# Side-chain choices for a minibinder against a SnoaL-like protein

A tryptophan set in a loop, two residues along from a glutamate, is the landmark of this site on the SnoaL-like domain-containing protein from Halioglobus sp. HI00S01. The design under review is a helical minibinder of 91 residues. All structures and binding effects described here are computed, and none is measured.

Target sequence: MGYHMAKSFLEPQAFDCSYKPSEAEKKIPEQLADKWSQGDTDALAMLWADNVKYESWVGIGKIRSVYQEIFDCTTNRKLVIRSTEWTRDPVTVTGEAMLYATGCGWWPEGKLFKYSLTLNAAGEIDQMFWWWRDEFQVASL

Starting binder: MEELVSRLIEIFERKIERLDREDVEDVKDDFIDEATDLLSKELGYPKGVMEYNFRSLLAFYIRLAYKYRDNPEAIEKIKEMLREKLRKQLQ

Predicted complex (target, then binder):
């Protein structure tokens, strides 16, 4: 989890923030997973707002180019969404996913990630994060 | 592999010395830039891939070092935690 996203996960169970997504919204994590698995940068980017943000990367152009580099050097890509949980203000889906890819230091046997996708009013992804579960452990300071 | 981890920690050490006089986000960006250059050169993968794989980890540790910058014992523990995470990610 990114440190920005860790704060949102520490809030009380979403008795104030829970959300029932529309049928179109429910499909977004699966559509992202399918397009990532296909390695189709243009199709994947259709899910993003022009101002999509991933940490310090802002804008669809920068993020497209990063995904293109990944897809150019990997094969046998598969992203499998394992869970979803929806909250609002803003509309956000979080969960776990398994990512598989061969090449460029990726994980052909799969790696468990946590993810967060935030949607704008048009249903486009305008913020996202992907991280390992233990990436942000701060125990024993 | 242990040599690469040690070189990454050396970069981290140089960057955290700047945290009391520079904007933490600028130091973070410089750390990510230099660390992923090293990773790209030593592992032979594109820099964008290294940024994607390591950005969240590296950003987190700079911000953690900023939070505890006035506590030398905490800083030493943070360096050891980062060393272990880098070993795991590079395996």
């Amino acid at each position: 989890m990114g440190y920005h996203m860790a704060k949102s996960f520490l809030e009380p169970q979403a008795f104030d923030c829970s959300y029932k997504p529309s049928e179109a919204e429910k499909k977004i994590p699966e559509q992202l997973a399918d397009k990532w698995s296909q390695g189709d940068t243009d199709a994947l980017a259709m899910l993003w707002a022009d101002n999509v943000k991933y940490e310090s990367w802002v804008g669809i152009g920068k993020i497209r180019s990063v995904y293109q580099e990944i897809f150019d050097c990997t094969t046998n890509r598969k992203l499998v969404i394992r869970s979803t949980e929806w909250t609002r203000d803003p509309v956000t889906v979080t969960g776990e996913a398994m990512l598989y890819a061969t090449g460029c230091g990726w994980w052909p046997e799969g790696k468990l990630f946590k993810y967060s996708l935030t949607l704008n009013a048009a249903g486009e992804i305008d913020q996202m994060f992907w991280w390992w579960r233990d990436e942000f452990q701060v125990a024993s300071l | 592999m242990e040599e690469l981890v040690s070189r990454l920690i050396e970069i981290f050490e140089r960057k955290i010395e700047r945290l009391d006089r520079e904007d933490v986000e600028d130091v973070k960006d410089d750390f990510i830039d230099e660390a992923t250059d090293l990773l790209s050169k030593e592992l032979g993968y594109p820099k964008g891939v290294m940024e994607y794989n390591f950005r969240s980890l590296l950003a987190f540790y700079i911000r953690l070092a900023y939070k505890y910058r006035d506590n030398p014992e905490a800083i030493e523990k943070i360096k050891e935690m980062l060393r272990e995470k880098l070993r795991k990610q590079l395996q």

Each mutant is made from the working design, the best one so far, and is compared with it. Replacements always refer to the binder.

## 1. Y45K+A74L

The binder bearing Y45K+A74L is predicted to stick to the target less well than the starting design. Its loop residue Tyr45 trades a ring for a positive charge, and Ala74 in helix 4 gains bulk. Neither design is placed reliably on the target, so contacts cannot explain the loss. The start remains the working design.

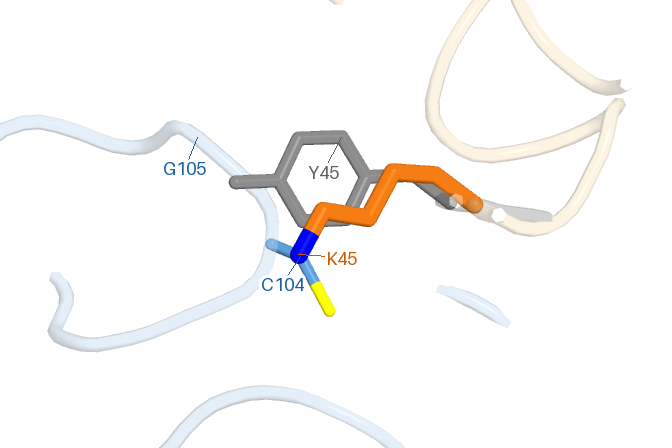
Y45K near target Cys104 and Gly105, with the old side chain gray, the new one orange and target residues blue. The close-ups each come from a single predicted structure, whose polar contacts are dashed; the text follows the consensus of the predictions, so the two can differ.

## 2. E51F+L57N

Modelled with the target, the E51F+L57N mutant appears to be a weaker binder. Helix 3 exchanges an acid for an aromatic ring and a leucine for a polar amide. The binding position stays uncertain, leaving the cause open, and neither replacement is kept.

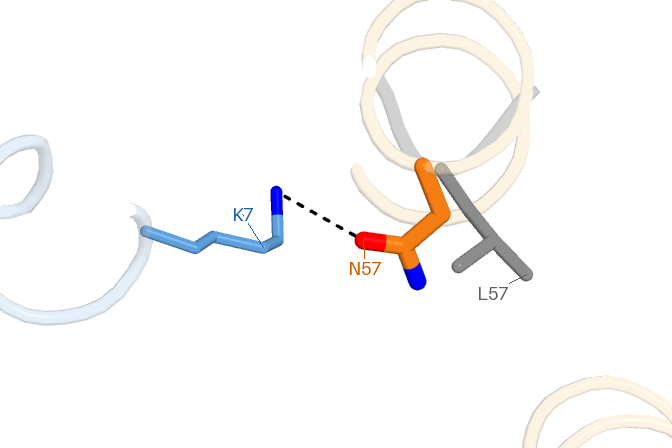
L57N near target Lys7, with the old binder laid onto the new pose.

## 3. E25F+K47Q+A74F

E25F+K47Q+A74F is expected to make binding worse. It removes charges from helices 2 and 3 and adds rings to helices 2 and 4. There are again no dependable contacts to interpret, and the mutant is dropped.

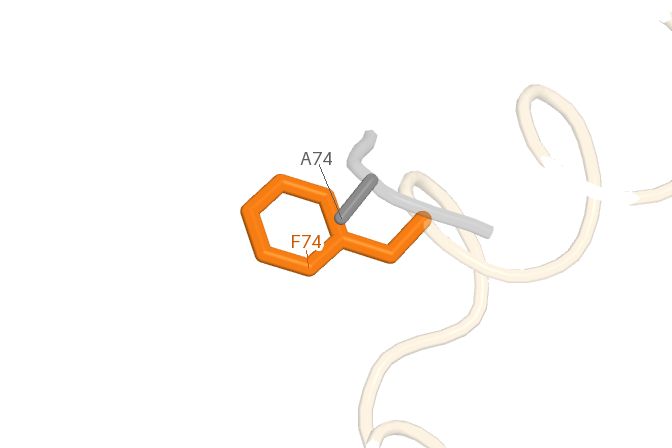
A74F, with no target residue close enough to be drawn.

## 4. Y68H+M81Q

The sequence containing Y68H+M81Q is predicted to bind more tightly, and it becomes the working design. The binder now takes a credible position. Its His68, in helix 3, rests against the target's terminal Leu141, while its Gln81, in helix 4, grazes target Val138, Ala139 and Leu141. A smaller ring and a polar amide may accommodate this tail better, but their effects cannot be separated.

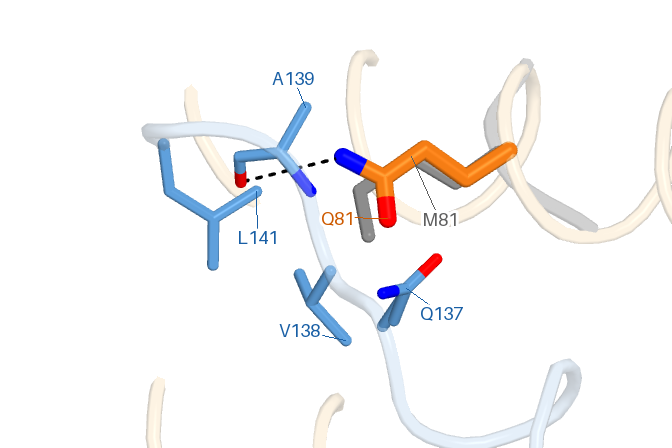
M81Q beside target Gln137, Val138, Ala139 and Leu141.

## 5. L57I+K77L+K85R

According to the prediction, L57I+K77L+K85R binds worse than the working design. Beforehand, binder Leu57 lies against target Glu135, binder Lys77 meets target Leu141, and binder Lys85 brushes target Asp134, Glu135 and Gln137. All three replacements thus face the target's tail, but the mutant cannot be placed well enough to show what goes amiss. It is discarded.

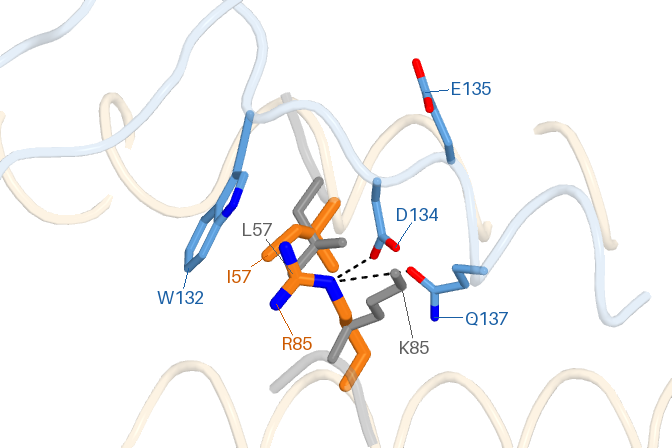
K85R and L57I near target Trp132, Asp134, Glu135 and Gln137.

## 6. S56A

The S56A mutant probably binds about equally well, as modelled. Binder Ser56, in helix 3, hydrogen-bonds to the backbone of target Trp130, whereas alanine touches target Phe136. Elsewhere, binder Lys28 gains a hydrogen bond to target Ser56, and binder Asp29 approaches the similarly charged target Glu55. These shifts may offset one another. Serine stays.

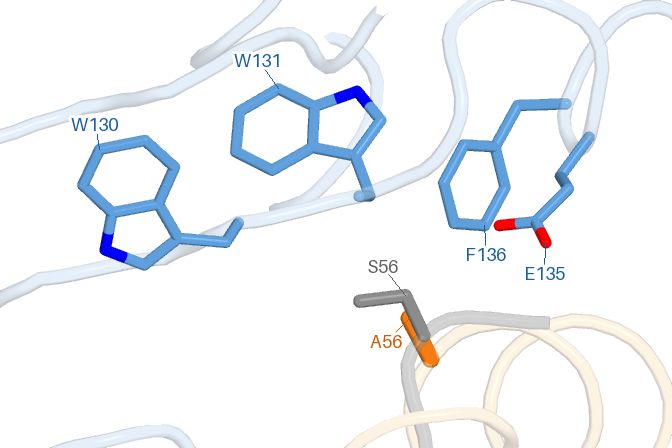
S56A among target Trp130, Trp131, Glu135 and Phe136.

## 7. V49I+K77R

The binder bearing V49I+K77R is predicted to hold the target far less well. In the working design, Val49 of helix 3 nestles against target Glu69, Ile70 and Trp106, and binder Lys77 meets target Leu141. The mutant has no reliable placement and is dropped. Isoleucine's extra carbon may crowd a snug site, although the bulkier arginine could equally be responsible.

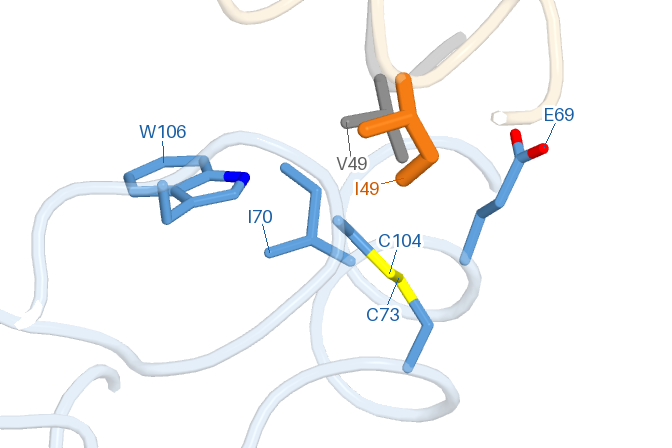
V49I among target Glu69, Ile70, Cys73, Cys104 and Trp106.

## 8. S56G

In the modelled complex, the S56G mutant seems no different as a binder. Glycine gives up the hydrogen bond to the backbone of target Trp130 and only skims target Phe136. Together with the alanine result, this suggests that the hydroxyl adds little overall. The working design is unchanged.

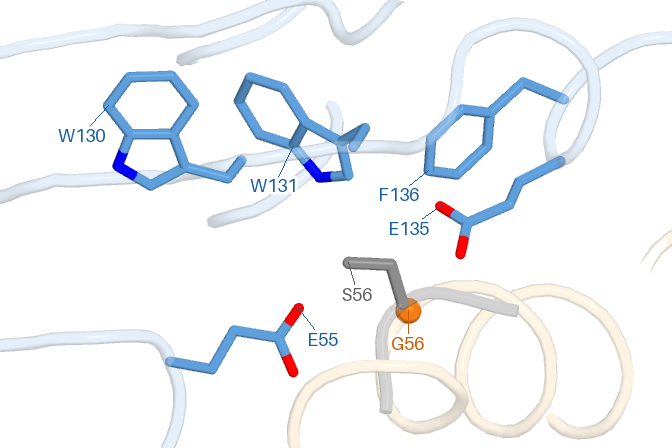
S56G near target Glu55, Trp130, Trp131, Glu135 and Phe136.

## 9. Y52S+L57H+Y66D

Y52S+L57H+Y66D makes predicted binding far worse. Binder Tyr52, in helix 3, sits among target Tyr54, Trp57, Val66, Tyr67, Ile70 and Trp106, and hydrogen-bonds to Tyr67. Serine would plausibly leave this largely hydrophobic pocket empty. However, binder Leu57, against target Glu135, also changes, as does binder Tyr66, which has no consistent partner. The mutant's position is unresolved, and it is not kept.

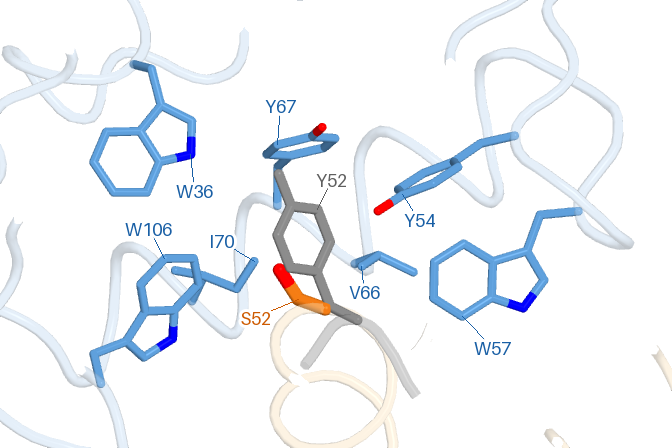
Y52S amid target Tyr54, Trp57, Val66, Tyr67, Ile70 and Trp106.

## 10. R55M

The sequence containing R55M is computed to bind far more tightly and becomes the working design. Binder Arg55, in helix 3, lies against target Glu55 and Trp57. Methionine keeps those contacts and adds target Tyr54 and Ser56. A flexible, uncharged chain probably fits along this loop better than arginine, whose charged tip is costly to shield from water.

Nearby contacts shift too. Binder Asp29 reaches target Ser56, binder Pro46 takes over target Glu69 from binder Val49, and Val49 gains target Cys104. Binder Tyr52 loses target Tyr54 and Val66.

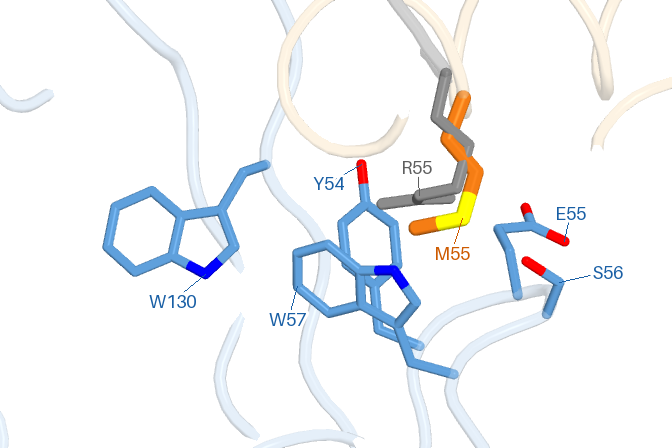
R55M beside target Tyr54, Glu55, Ser56, Trp57 and Trp130.

## 11. K28L+I32L

According to the prediction, K28L+I32L binds far worse than the working design. Binder Lys28, in helix 2, forms a salt bridge with target Glu55, while leucine finds no lasting partner. Binder position 32 only grazes target Ser56 in either form. The lost bridge is the likeliest cause, though it is not tested alone, and binder Asp29 and Pro46 also lose their newly gained contacts. The pair is dropped.

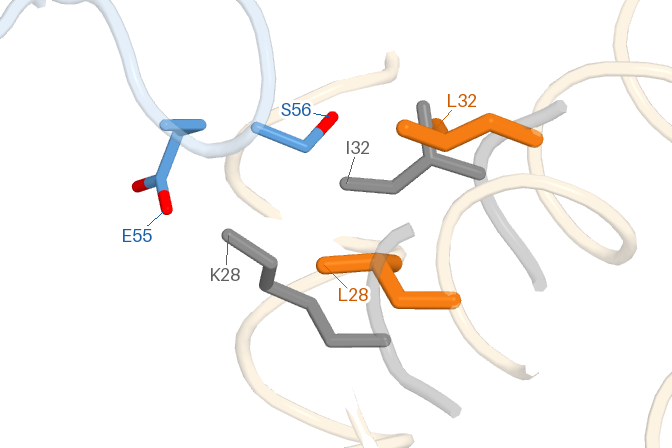
K28L and I32L facing target Glu55 and Ser56.

## 12. M55V+Q81M

The M55V+Q81M mutant probably binds far worse, judging by the computation. Short, branched valine still touches target Tyr54 and Glu55 but misses Ser56 and Trp57, which suggests that reach matters as well as hydrophobicity. Methionine at binder position 81 cannot make glutamine's hydrogen bond to the backbone of target Ala139. Binder Tyr52 and Phe60 also lose target Leu99 and Phe136, respectively. Either replacement could contribute, and neither is kept.

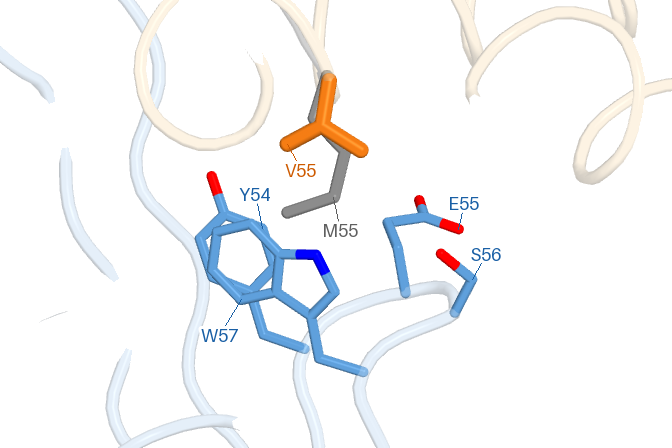
M55V beside target Tyr54, Glu55, Ser56 and Trp57.

## 13. P46K+Y52W+R63F

The binder bearing P46K+Y52W+R63F is expected to stick far less well. It loses a rigid loop proline that meets target Glu69 and Cys73, enlarges the pocket ring, and removes the salt bridge from binder Arg63 to target Glu55. Tryptophan may be too large for the pocket, but without a trustworthy mutant complex this is conjecture. The working design stands.

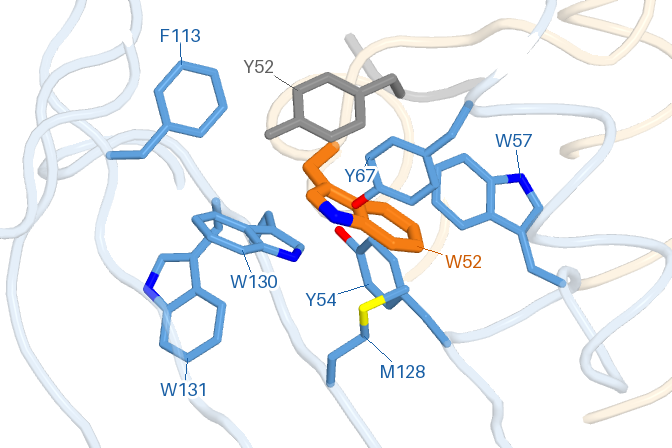
Y52W laid onto the earlier design's pose, near target Tyr54, Trp57, Tyr67, Phe113 and Trp130.

## 14. Y45R+K47N

Modelled with the target, Y45R+K47N appears to be a much weaker binder. Binder Tyr45 rests on target Cys104 and Gly105, and binder Lys47 lightly touches target Glu69. A flat ring may suit that glycine-containing loop better than a charged chain, but the mutant's uncertain placement prevents a check. It is discarded.

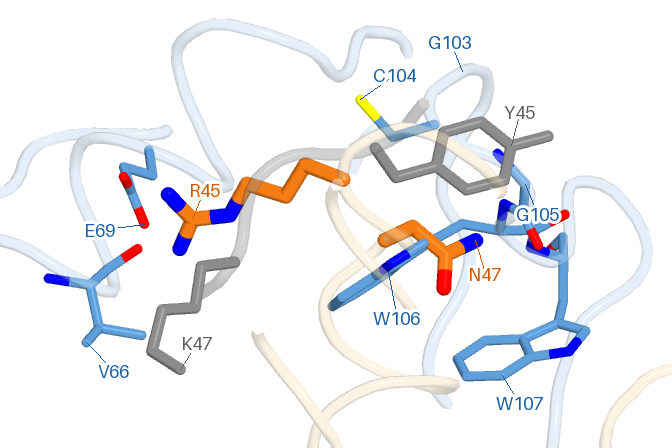
Y45R and K47N laid onto the earlier design's pose, near target Glu69, Cys104, Gly105 and Trp106.

## 15. Y45H+K77Y+K85N

Y45H+K77Y+K85N is predicted to weaken binding. Binder His45 keeps target Cys104 but loses Gly105. Binder Asn85 gives up lysine's hydrogen bond to the backbone of target Gln137 and merely brushes Glu135. Binder Tyr77 reaches target Ala139 as well as Leu141, apparently without compensating for these losses. None is carried forward.

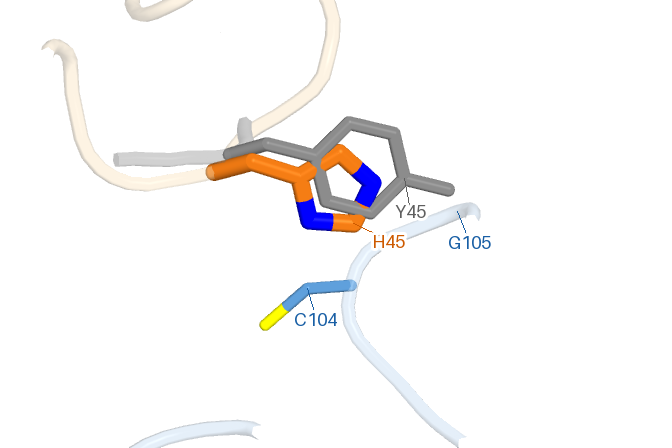
Y45H against target Cys104 and Gly105.

## 16. E17G+Y52F+Q89R

The sequence containing E17G+Y52F+Q89R binds more tightly in the model and becomes the working design. Binder Phe52 retains tyrosine's contacts with target Trp57, Ile70, Leu99, Trp106 and Trp130, and adds Phe113. Shedding the hydroxyl may suit these nonpolar surroundings. In helix 4, Arg89 lies against target Trp132, which glutamine only grazes, and arginine often pairs well with aromatic rings. Position 17, in helix 1, has no persistent target contact before or after. The gain belongs to the set as a whole.

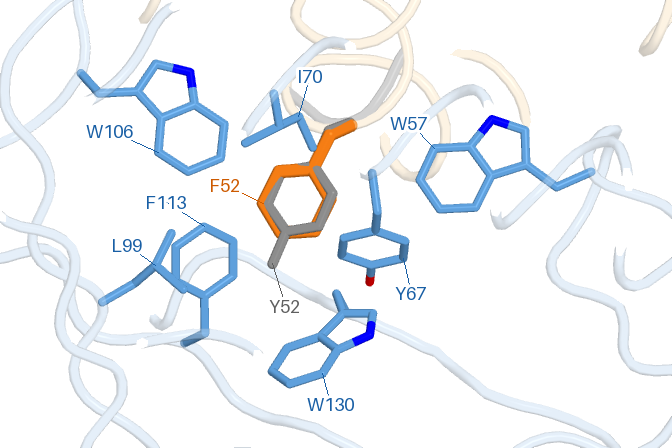
Y52F among target Trp57, Ile70, Leu99, Trp106, Phe113 and Trp130.

## 17. M55K+Y61N

According to the prediction, M55K+Y61N binds worse than the working design. Binder Lys55 hydrogen-bonds to the backbone of target Tyr54 but loses target Ser56, while binder position 61 has no steady partner in either form. Other contacts come and go, including new hydrogen bonds to target Glu135 and Ala139. As with arginine, a charge at binder position 55 may be unwelcome, though Y61N could also unsettle helix 3. Both are dropped.

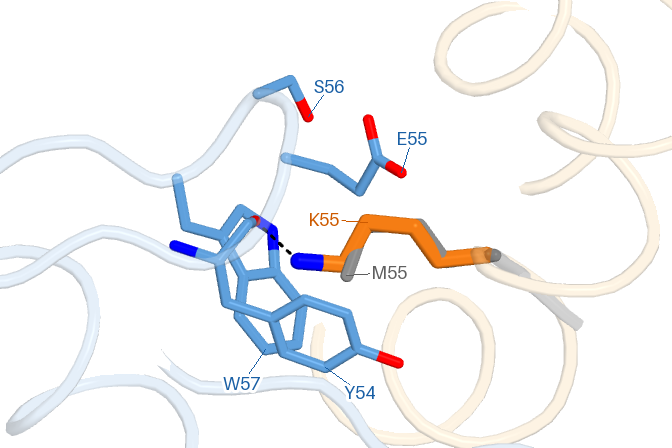
M55K beside target Tyr54, Glu55, Ser56 and Trp57.

## 18. Y45W+E51M+K77Y

The Y45W+E51M+K77Y mutant probably binds far worse, as computed. Binder Glu51, in helix 3, hydrogen-bonds to target Trp57 and forms a salt bridge with target Lys62. Methionine still touches the tryptophan but makes neither polar link. Binder Trp45 and Tyr77 keep their predecessors' partners, so suspicion falls on E51M, although the bulkier rings may share the cost. The mutant is not kept.

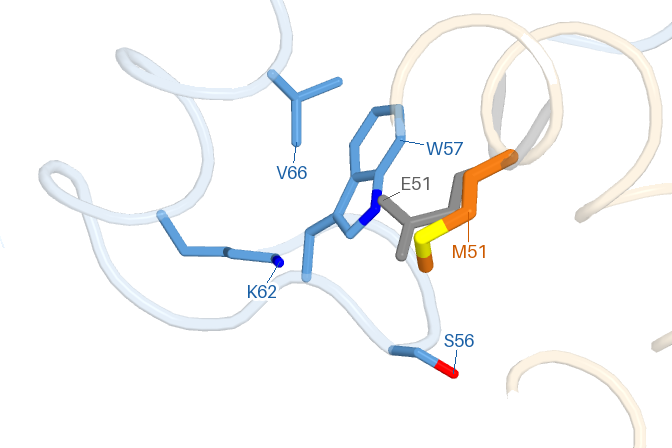
E51M near target Ser56, Trp57, Lys62 and Val66.

## 19. F60Y

The binder bearing F60Y is predicted to stick about as well as the working design. Binder Phe60, in helix 3, skims target Val138, whereas tyrosine rests on target Ala139 and hydrogen-bonds to its backbone. Binder Gln81 loses its own contact with that alanine, so the exchange may cancel out. Phenylalanine stays.

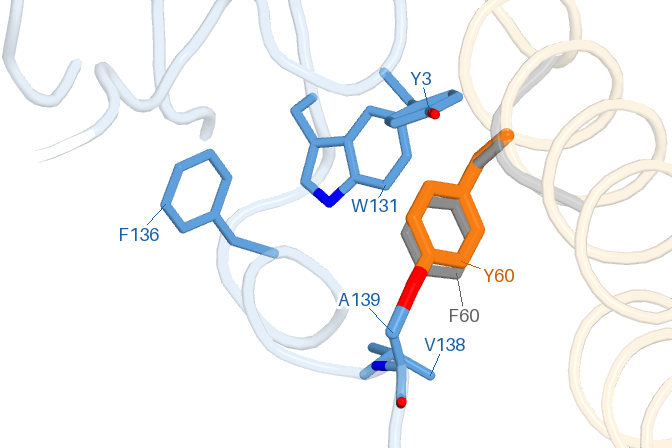
F60Y near target Trp131, Phe136, Val138 and Ala139.

## What the predictions favor

The best design overall carries E17G+Y52F+R55M+Y68H+M81Q+Q89R. It has a confidently modelled interface and is predicted to bind far better than the start.

Final binder: MEELVSRLIEIFERKIGRLDREDVEDVKDDFIDEATDLLSKELGYPKGVMEFNFMSLLAFYIRLAYKHRDNPEAIEKIKEQLREKLRKRLQ

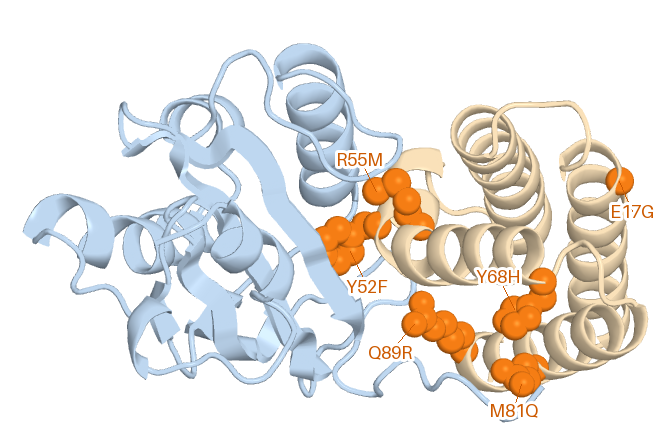
The whole final complex, with the target pale blue, the binder pale orange and side chains that differ from the start as orange spheres.

The predictions favor an interface centered on binder helix 3, with Glu51, Phe52 and Met55 gathered around target Trp57. The clearest preference is for a long, uncharged side chain at binder position 55, since methionine there gives the only gain traced to a single replacement. Evidence from combined replacements supports a phenyl ring at position 52 for the hydrophobic pocket, an acid at 51 for target Trp57 and Lys62, and a compact valine at 49.

Around this center, the favored design flanks target Glu55 with positive binder residues Lys28 and Arg63. It lays binder Tyr45 over target Cys104 and Gly105, and binder Arg89 against target Trp132. Binder His68, Lys77 and Gln81 meet the target's tail. Binder position 56 tolerates serine, alanine or glycine, and position 60 accepts phenylalanine or tyrosine.

The predictions argue against a positive or short, branched residue at binder position 55, a much smaller or larger one at 52, and hydrophobic replacements for salt-bridging residues, although most of these warnings come from mutants with several changes. An added hydrogen bond does not by itself promise tighter predicted binding.